Student: A tryptophan sits among the methionines and aromatic rings of this site, on a globin from the Terrabacteria group.

The target sequence: MEQTLYDQVGGEPFFEKLVAAFYVAIEQDELLRPMYPEDLEDSKRTMVLFLSQYWGGPTTYMQERGHPRLRMRHAPFRITKMARDHWMIAMSSALESVRSELTVDQFEEMTAYFEMAAHQMRNV

The starting binder: SEEEREELEALLEDALEALEAMGYSEEERKKFRENVHRLAAKKGGRREAMAAVIFVLMMAGMASQ

The predicted pose of the binder on its target:
């Protein structure tokens, strides 16, 4: 039986820790912070759902996703190289904060995924 | 699988709405859609396509109701 990465790392509690650490870094980043709402609770919840689903967890995001319920509450901004770099710094910090909960392979897989994700946006 | 394809398309539509709210033009959003589909069409490329879509959603700080 092959476990998903979601199950291997401890399920939703792991992603809650990762996301909490990520948002601590976001709160301290002067470039990124204005791009997020004043209250970060919903943003954190949504991110936990995205990452959980991507790594093989429950499809809660898809179940709760409602068209046209997807409403944005922030000023326009561009996903620039600087924004992507700051985002990766924040995510790398979060991954380091939970490093002890990961094997080397798991840490490398998650890091590579986030790097790949940021890289794919260079054409946006 | 077909379910994974449907998941990608649904998330892509969410990401396109996020890009619109972030001020991206119709031409820019069309290019993003084409890029995602190009990635997904490659053998093993759905992971890359999903990564791009999820990154937009995470950058937008999707706090949907």
């Amino acid at each position: 039986m092959e476990q998903t990465l979601y199950d291997q790392v401890g399920g939703e509690p792991f992603f809650e820790k990762l996301v909490a650490a990520f948002y601590v870094a976001i709160e301290q980043d002067e470039l990124l912070r204005p791009m997020y709402p004043e209250d970060l609770e919903d943003s954190k919840r949504t991110m936990v759902l995205f990452l959980s689903q991507y790594w093989g967890g429950p499809t809660t995001y898809m179940q709760e996703r409602g068209h046209p319920r997807l409403r944005m509450r922030h000023a326009p901004f561009r996903i620039t190289k600087m924004a992507r770099d700051h985002w990766m710094i924040a995510m790398s910090s979060a991954l380091e904060s939970v490093r002890s909960e990961l094997t080397v392979d798991q840490f490398e897989e998650m890091t590579a995924y986030f790097e790949m994700a940021a890289h794919q946006m260079r054409n946006v | 699988s077909e379910e994974e394809r449907e998941e990608l398309e649904a998330l892509l539509e969410d990401a396109l709405e996020a890009l619109e709210a972030m001020g991206y033009s119709e031409e820019e959003r069309k290019k993003f859609r084409e890029n995602v589909h190009r990635l997904a069409a490659k053998k093993g490329g759905r992971r890359e396509a999903m990564a791009a879509v999820i990154f937009v959603l995470m950058m937008a700080g999707m706090a949907s109701q």

How does the binder sit?

Tutor: Its third helix lies along that tryptophan, target W87, and nearby F50, Y54 and M121. Its first helix runs past target Q53, Y61 and M62. Structures and outcomes here are all computed, without experimental confirmation. Each step mutates the parent, meaning the best binder so far, and is compared with it.

Student: The first step is E28D with Q65M. What happens?

Tutor: Predicted affinity is about unchanged, so the parent stays. In the second helix, the shorter D28 keeps the salt bridge to target R78. At the binder's tail, M65 touches target M72 instead of R73, exchanging one contact for another.

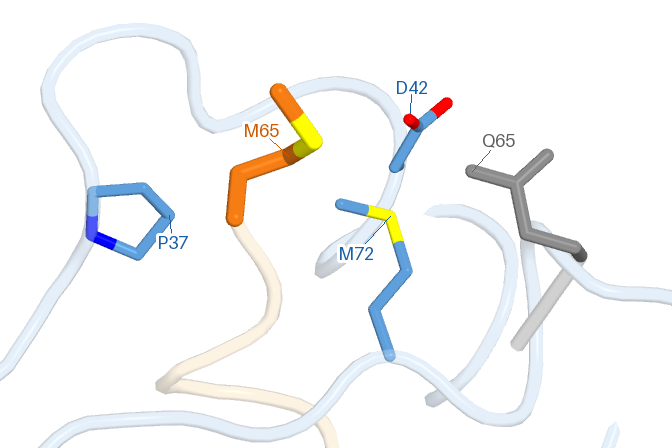
Q65M near target P37, D42 and M72, with the old binder laid onto the new pose; old side chains are gray, new ones orange and target residues blue. In every panel, a dashed line is a polar contact in that particular model; only those that persist from model to model count as bonds in the text.

Student: What about A10D, R47V and A51V?

Tutor: The calculation disfavors them, and they are dropped. Binder D10 keeps a backbone hydrogen bond to target R65 but stops packing against it and M62. In the third helix, V47 loses arginine's hydrogen bond to target Y54, while V51 reaches additional neighbors. The losses may outweigh that gain, but no mutation is isolated.

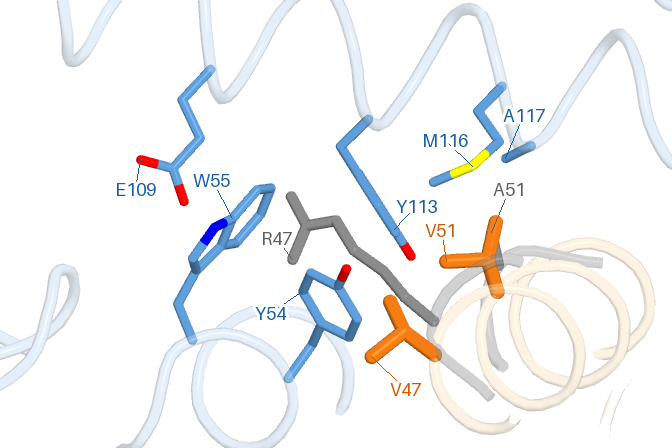
A51V and R47V beside target Y54, Y113, M116 and A117.

Student: And L57V alone, in the third helix?

Tutor: It is predicted to be tolerated, without displacing the parent. Leucine rests against target F50, whereas valine only grazes target Y61. Binder I54 picks up contact with that phenylalanine, which may compensate.

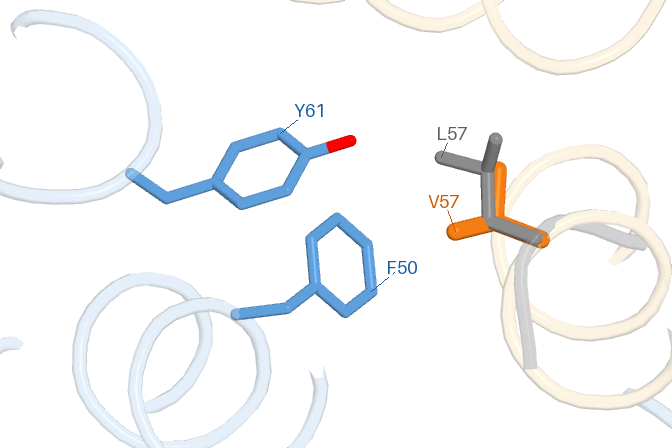
L57V with target F50 and Y61.

Student: Next come A21K and G23L, around the end of the first helix.

Tutor: The pair is far inferior by the score and is discarded. Binder A21 originally lies against target M72, and G23 skims target P76. The variant has no reliable placement, so its contacts cannot be read. Lysine may crowd the surface, or the loop may need glycine's flexibility.

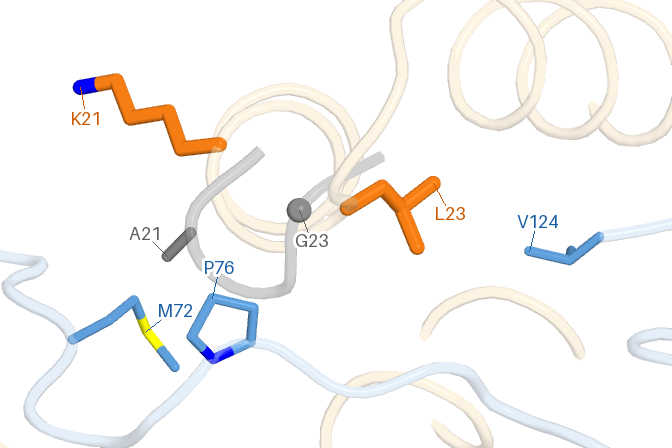
A21K and G23L laid onto the earlier pose, near target M72, P76 and V124.

Student: How do L11F, K31E and M59E fare?

Tutor: Predicted affinity increases, making this the new parent. In the first helix, F11 keeps leucine's contacts with target Y61 and M62 and adds F50 and Q53, plausibly filling an aromatic patch. Binder position 31 hardly engages the target either way. In the third helix, E59 keeps target I79 and trades W87 for R84, whose positive charge could suit it. The credit belongs to the set.

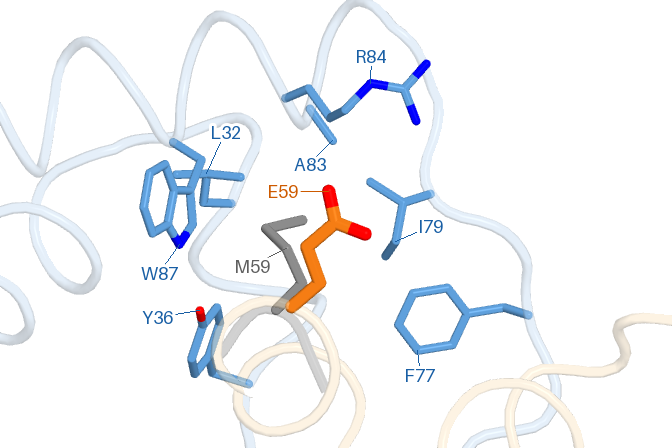
M59E among target I79, R84 and W87.

Student: What follows from E7Q, F11V and M58G?

Tutor: The modelled interaction gets much weaker, with no trustworthy pose, so the parent stands. In the parent, E7 hydrogen-bonds to target Q53, F11 covers its aromatic patch, and M58 reaches target M47, F50, W87 and F114. Shrinking two large hydrophobic side chains probably removes support, and glycine can also loosen a helix.

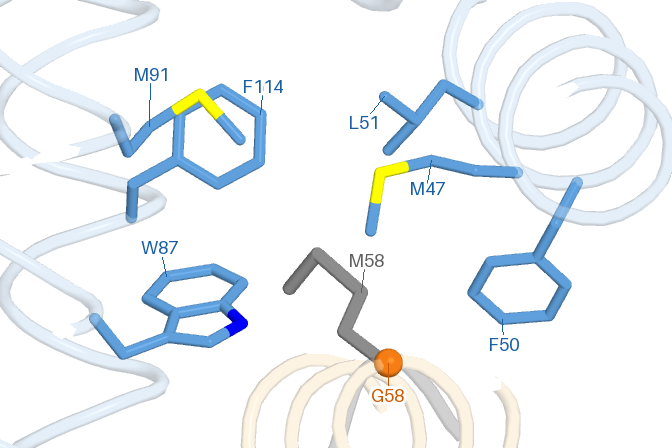
M58G with target M47, F50, W87 and F114.

Student: Suppose the mutations are L39S, M50L and M62N.

Tutor: They are predicted to be damaging and are not kept. Binder S39 loses leucine's contact with target Q120, while L50 still meets target Y54. Late in the third helix, binder M62 packs against target M35 and Y36, but asparagine only brushes P37 and S43. Lost nonpolar packing is a plausible cause.

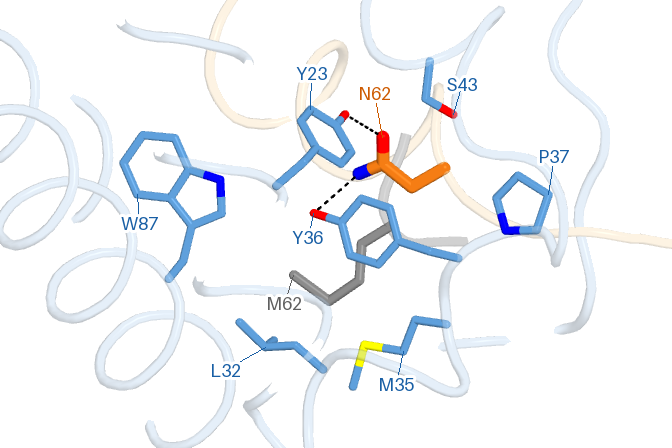
M62N near target M35, Y36, P37 and S43.

Student: What about D14A, A51V and E59F?

Tutor: This variant is inferior by the score, leaving the parent in place. In the first helix, A14 gives up a hydrogen bond to target Y61 and a salt bridge to R65, touching P68 instead. Binder V51 adds target Y54 but loses a backbone hydrogen bond to Y113. Binder F59 gains hydrophobic neighbors, including target F77 and W87, yet leaves R84. The extra packing apparently fails to repay the polar losses.

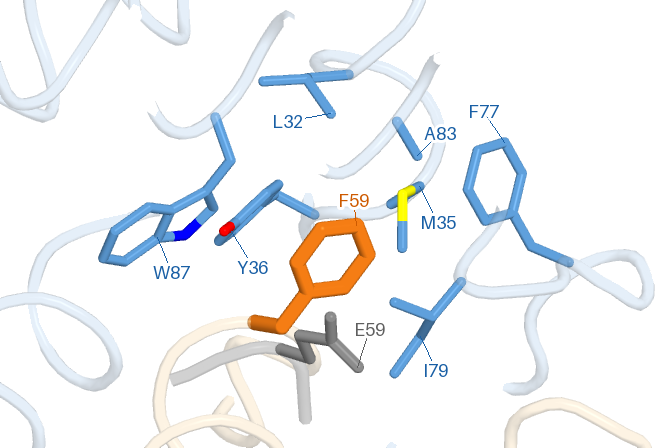
E59F among target L32, M35, F77, I79 and W87.

Student: And E7P, F11D and A51S?

Tutor: Predicted affinity decreases sharply, and the variant is set aside without a dependable pose. Proline cannot reproduce the hydrogen bond from binder E7 to target Q53 and may kink the helix. Aspartate puts charge where a ring met target F50, and serine adds polarity beside target Y113 and A117. Any of these could contribute.

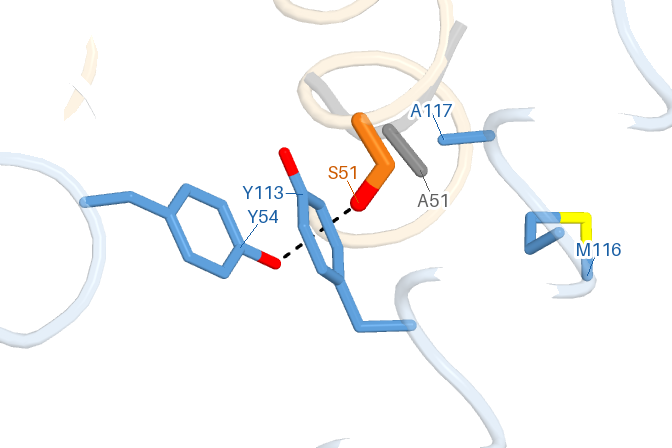
A51S beside target Y54, Y113, M116 and A117.

Student: The next step combines L39F, L57F and E59M.

Tutor: The modelled interaction gets weaker, so nothing carries forward. Binder F39 still touches target Q120, and F57 spreads from target F50 to T46 and Y61. Restored M59 gains hydrophobic contacts but leaves target R84, while binder M58 slips off target F50. Both replacements of E59 belong to losing sets, which hints at its value without proving it.

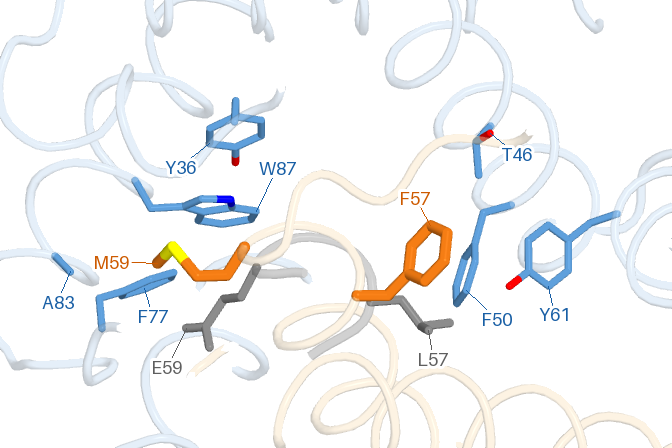
E59M and L57F with target T46, F50, Y61, A83 and W87.

Student: What does E7M do by itself?

Tutor: The calculation favors it, and it joins the parent. Glutamate hydrogen-bonds to target Q53 and touches M62. Methionine gives up that bond but lies against target Q53, Y54 and M62. A flexible nonpolar chain seems to suit this first-helix position better than a charge.

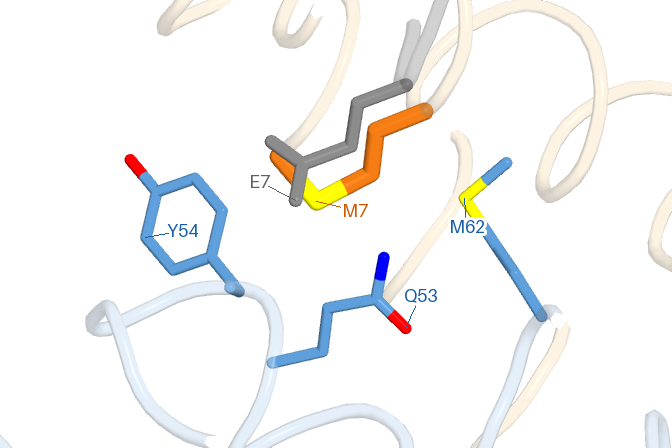
E7M with target Q53, Y54 and M62.

Student: And A60S, in the third helix?

Tutor: The score is essentially level, and the parent keeps alanine. Either side chain has only glancing contact with target M72, so the hydroxyl appears to add little. Contacts come and go elsewhere without a net effect.

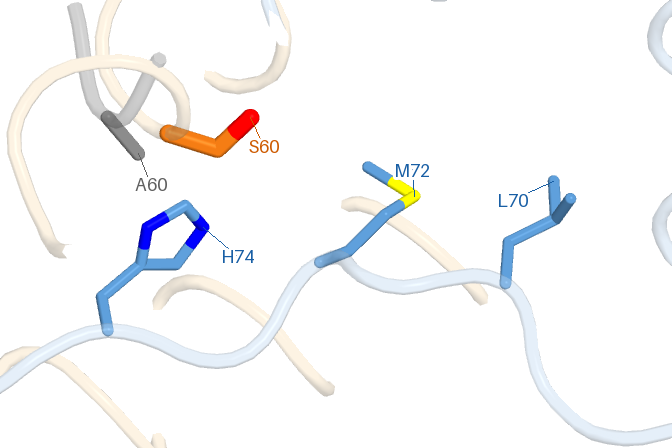
A60S near target L70, M72 and H74.

Student: How about I54F with S64E?

Tutor: The pair is predicted to be tolerated but is not adopted. In the third helix, I54 touches target Y54 and Y113, while F54 reaches a cluster including target M47, F50, W87 and F114. In the tail, binder position 64 switches from target D42 to R71. The pose shifts, and lost hydrogen bonds to target R65 and I79 may offset the deeper packing.

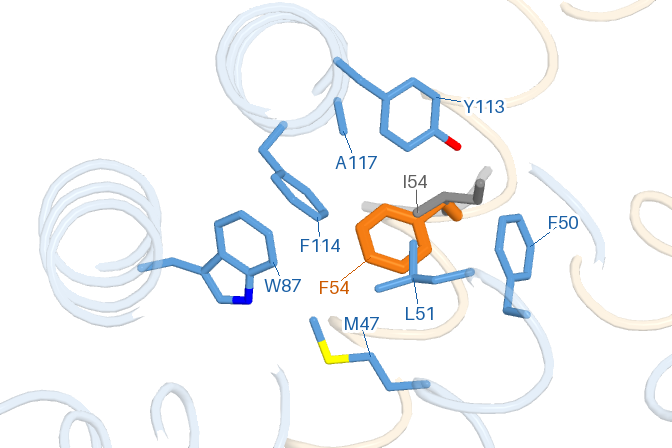
I54F among target M47, F50, W87, Y113 and F114.

Student: What about I54M at that same position?

Tutor: It is strongly disfavored by the calculation, so isoleucine stays. Methionine keeps target Y54 and trades Y113 for F50 and L51, while binder A10 loses its backbone bond to target R65. These contacts don't explain so large a drop. Size alone seems unlikely, since phenylalanine is tolerated alongside S64E.

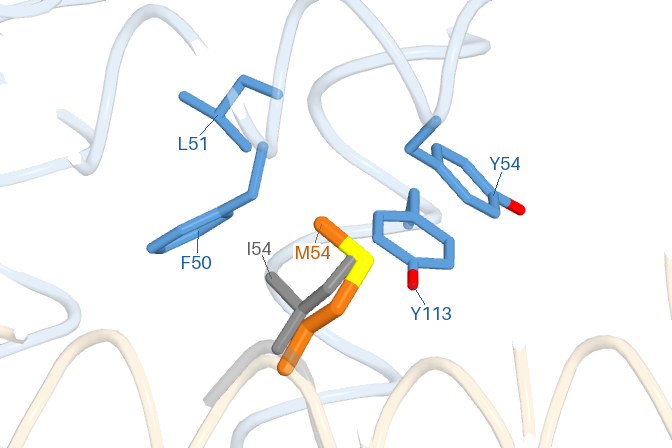
I54M with target F50, L51, Y54 and Y113.

Student: Then E28N and M58F?

Tutor: Predicted affinity decreases greatly, and both are dropped. Binder N28 reduces the salt bridge with target R78 to a hydrogen bond. Binder F58 retains methionine's contacts and adds target L51, so no lost contact accounts for harm there. The missing charge could matter, as could a rigid ring in a tight pocket.

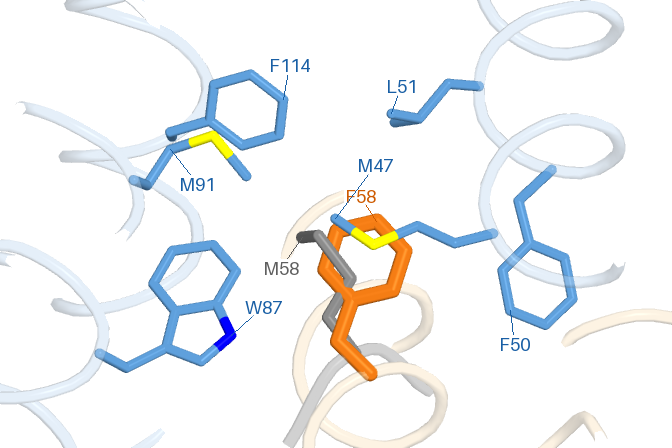
M58F among target M47, F50, L51, W87 and F114.

Student: What is the outcome of F11R?

Tutor: It is predicted to be severely damaging, so phenylalanine remains. Arginine still touches target F50 and Y61, even hydrogen-bonding to the latter, but loses Q53 and M62. Binder M7 also leaves target Y54. This largely nonpolar patch probably accommodates charge poorly, consistent with the losing set containing F11D.

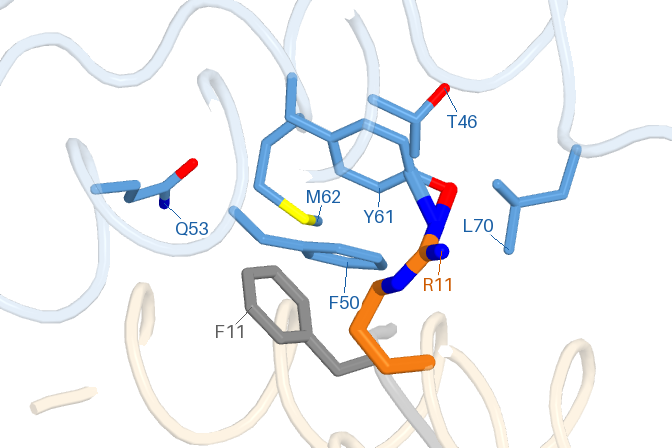
F11R with target F50, Q53, Y61 and M62.

Student: And D14N with A52P?

Tutor: The pair is superior by the score and becomes the parent. Binder N14 keeps the hydrogen bond to target Y61 without the R65 salt bridge, suggesting that charge is dispensable here. In the third helix, P52 adds target M121 to alanine's Q120 contact. Proline often disrupts helices, but here it may supply compact packing. Backbone hydrogen bonds also rearrange, and neither mutation can be credited separately.

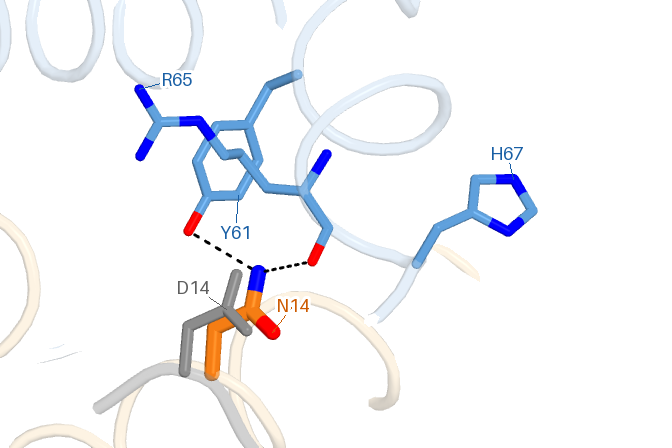
D14N near target Y61, R65 and H67.

Student: Which design comes out best overall?

Tutor: That last one, carrying E7M, L11F, D14N, K31E, A52P and M59E. It is far superior to the start by the score, with a confidently predicted interface.

Its sequence: SEEEREMLEAFLENALEALEAMGYSEEERKEFRENVHRLAAKKGGRREAMAPVIFVLMEAGMASQ

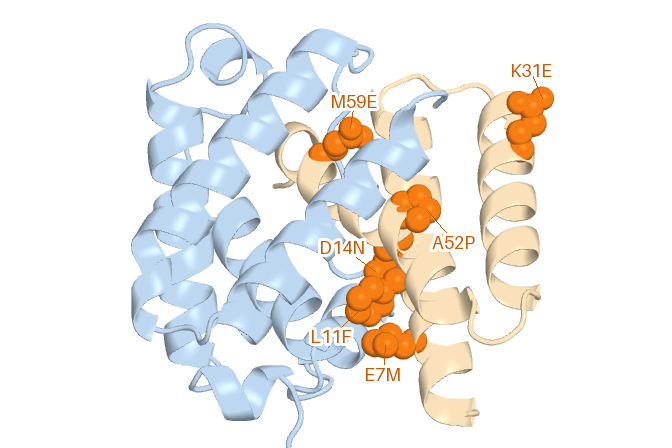
The final complex, with the target pale blue, the binder pale orange and side chains that differ from the start as orange spheres.

Student: So what does this target want from a binder?

Tutor: On the first helix, the predictions favor methionine at 7 and phenylalanine at 11, covering target F50, Q53, Y54, Y61 and M62. Those two positions have the clearest evidence. A hydrogen-bonding side chain at binder 14 appears to suit target Y61.

On the third helix, the favored design places I54 against target F50 and Y54, M58 against target M47 and F114, and binder M62 against target Y36 and W87. Compact A51 and P52 lie along the target stretch from Y113 to M121. Binder F55 also packs extensively, though no step varies it. Around this core, acidic binder residues 28 and 59 pair with target R78 and R84, and binder R47 with target E109.

The predictions argue against arginine at binder 11 and methionine at 54. Less certainly, because those mutations come in groups, they discourage glycine or phenylalanine at 58, a polar residue at 62, lost charge at 28, and added bulk at 21 and 23. Extra contacts alone do not reliably raise predicted affinity.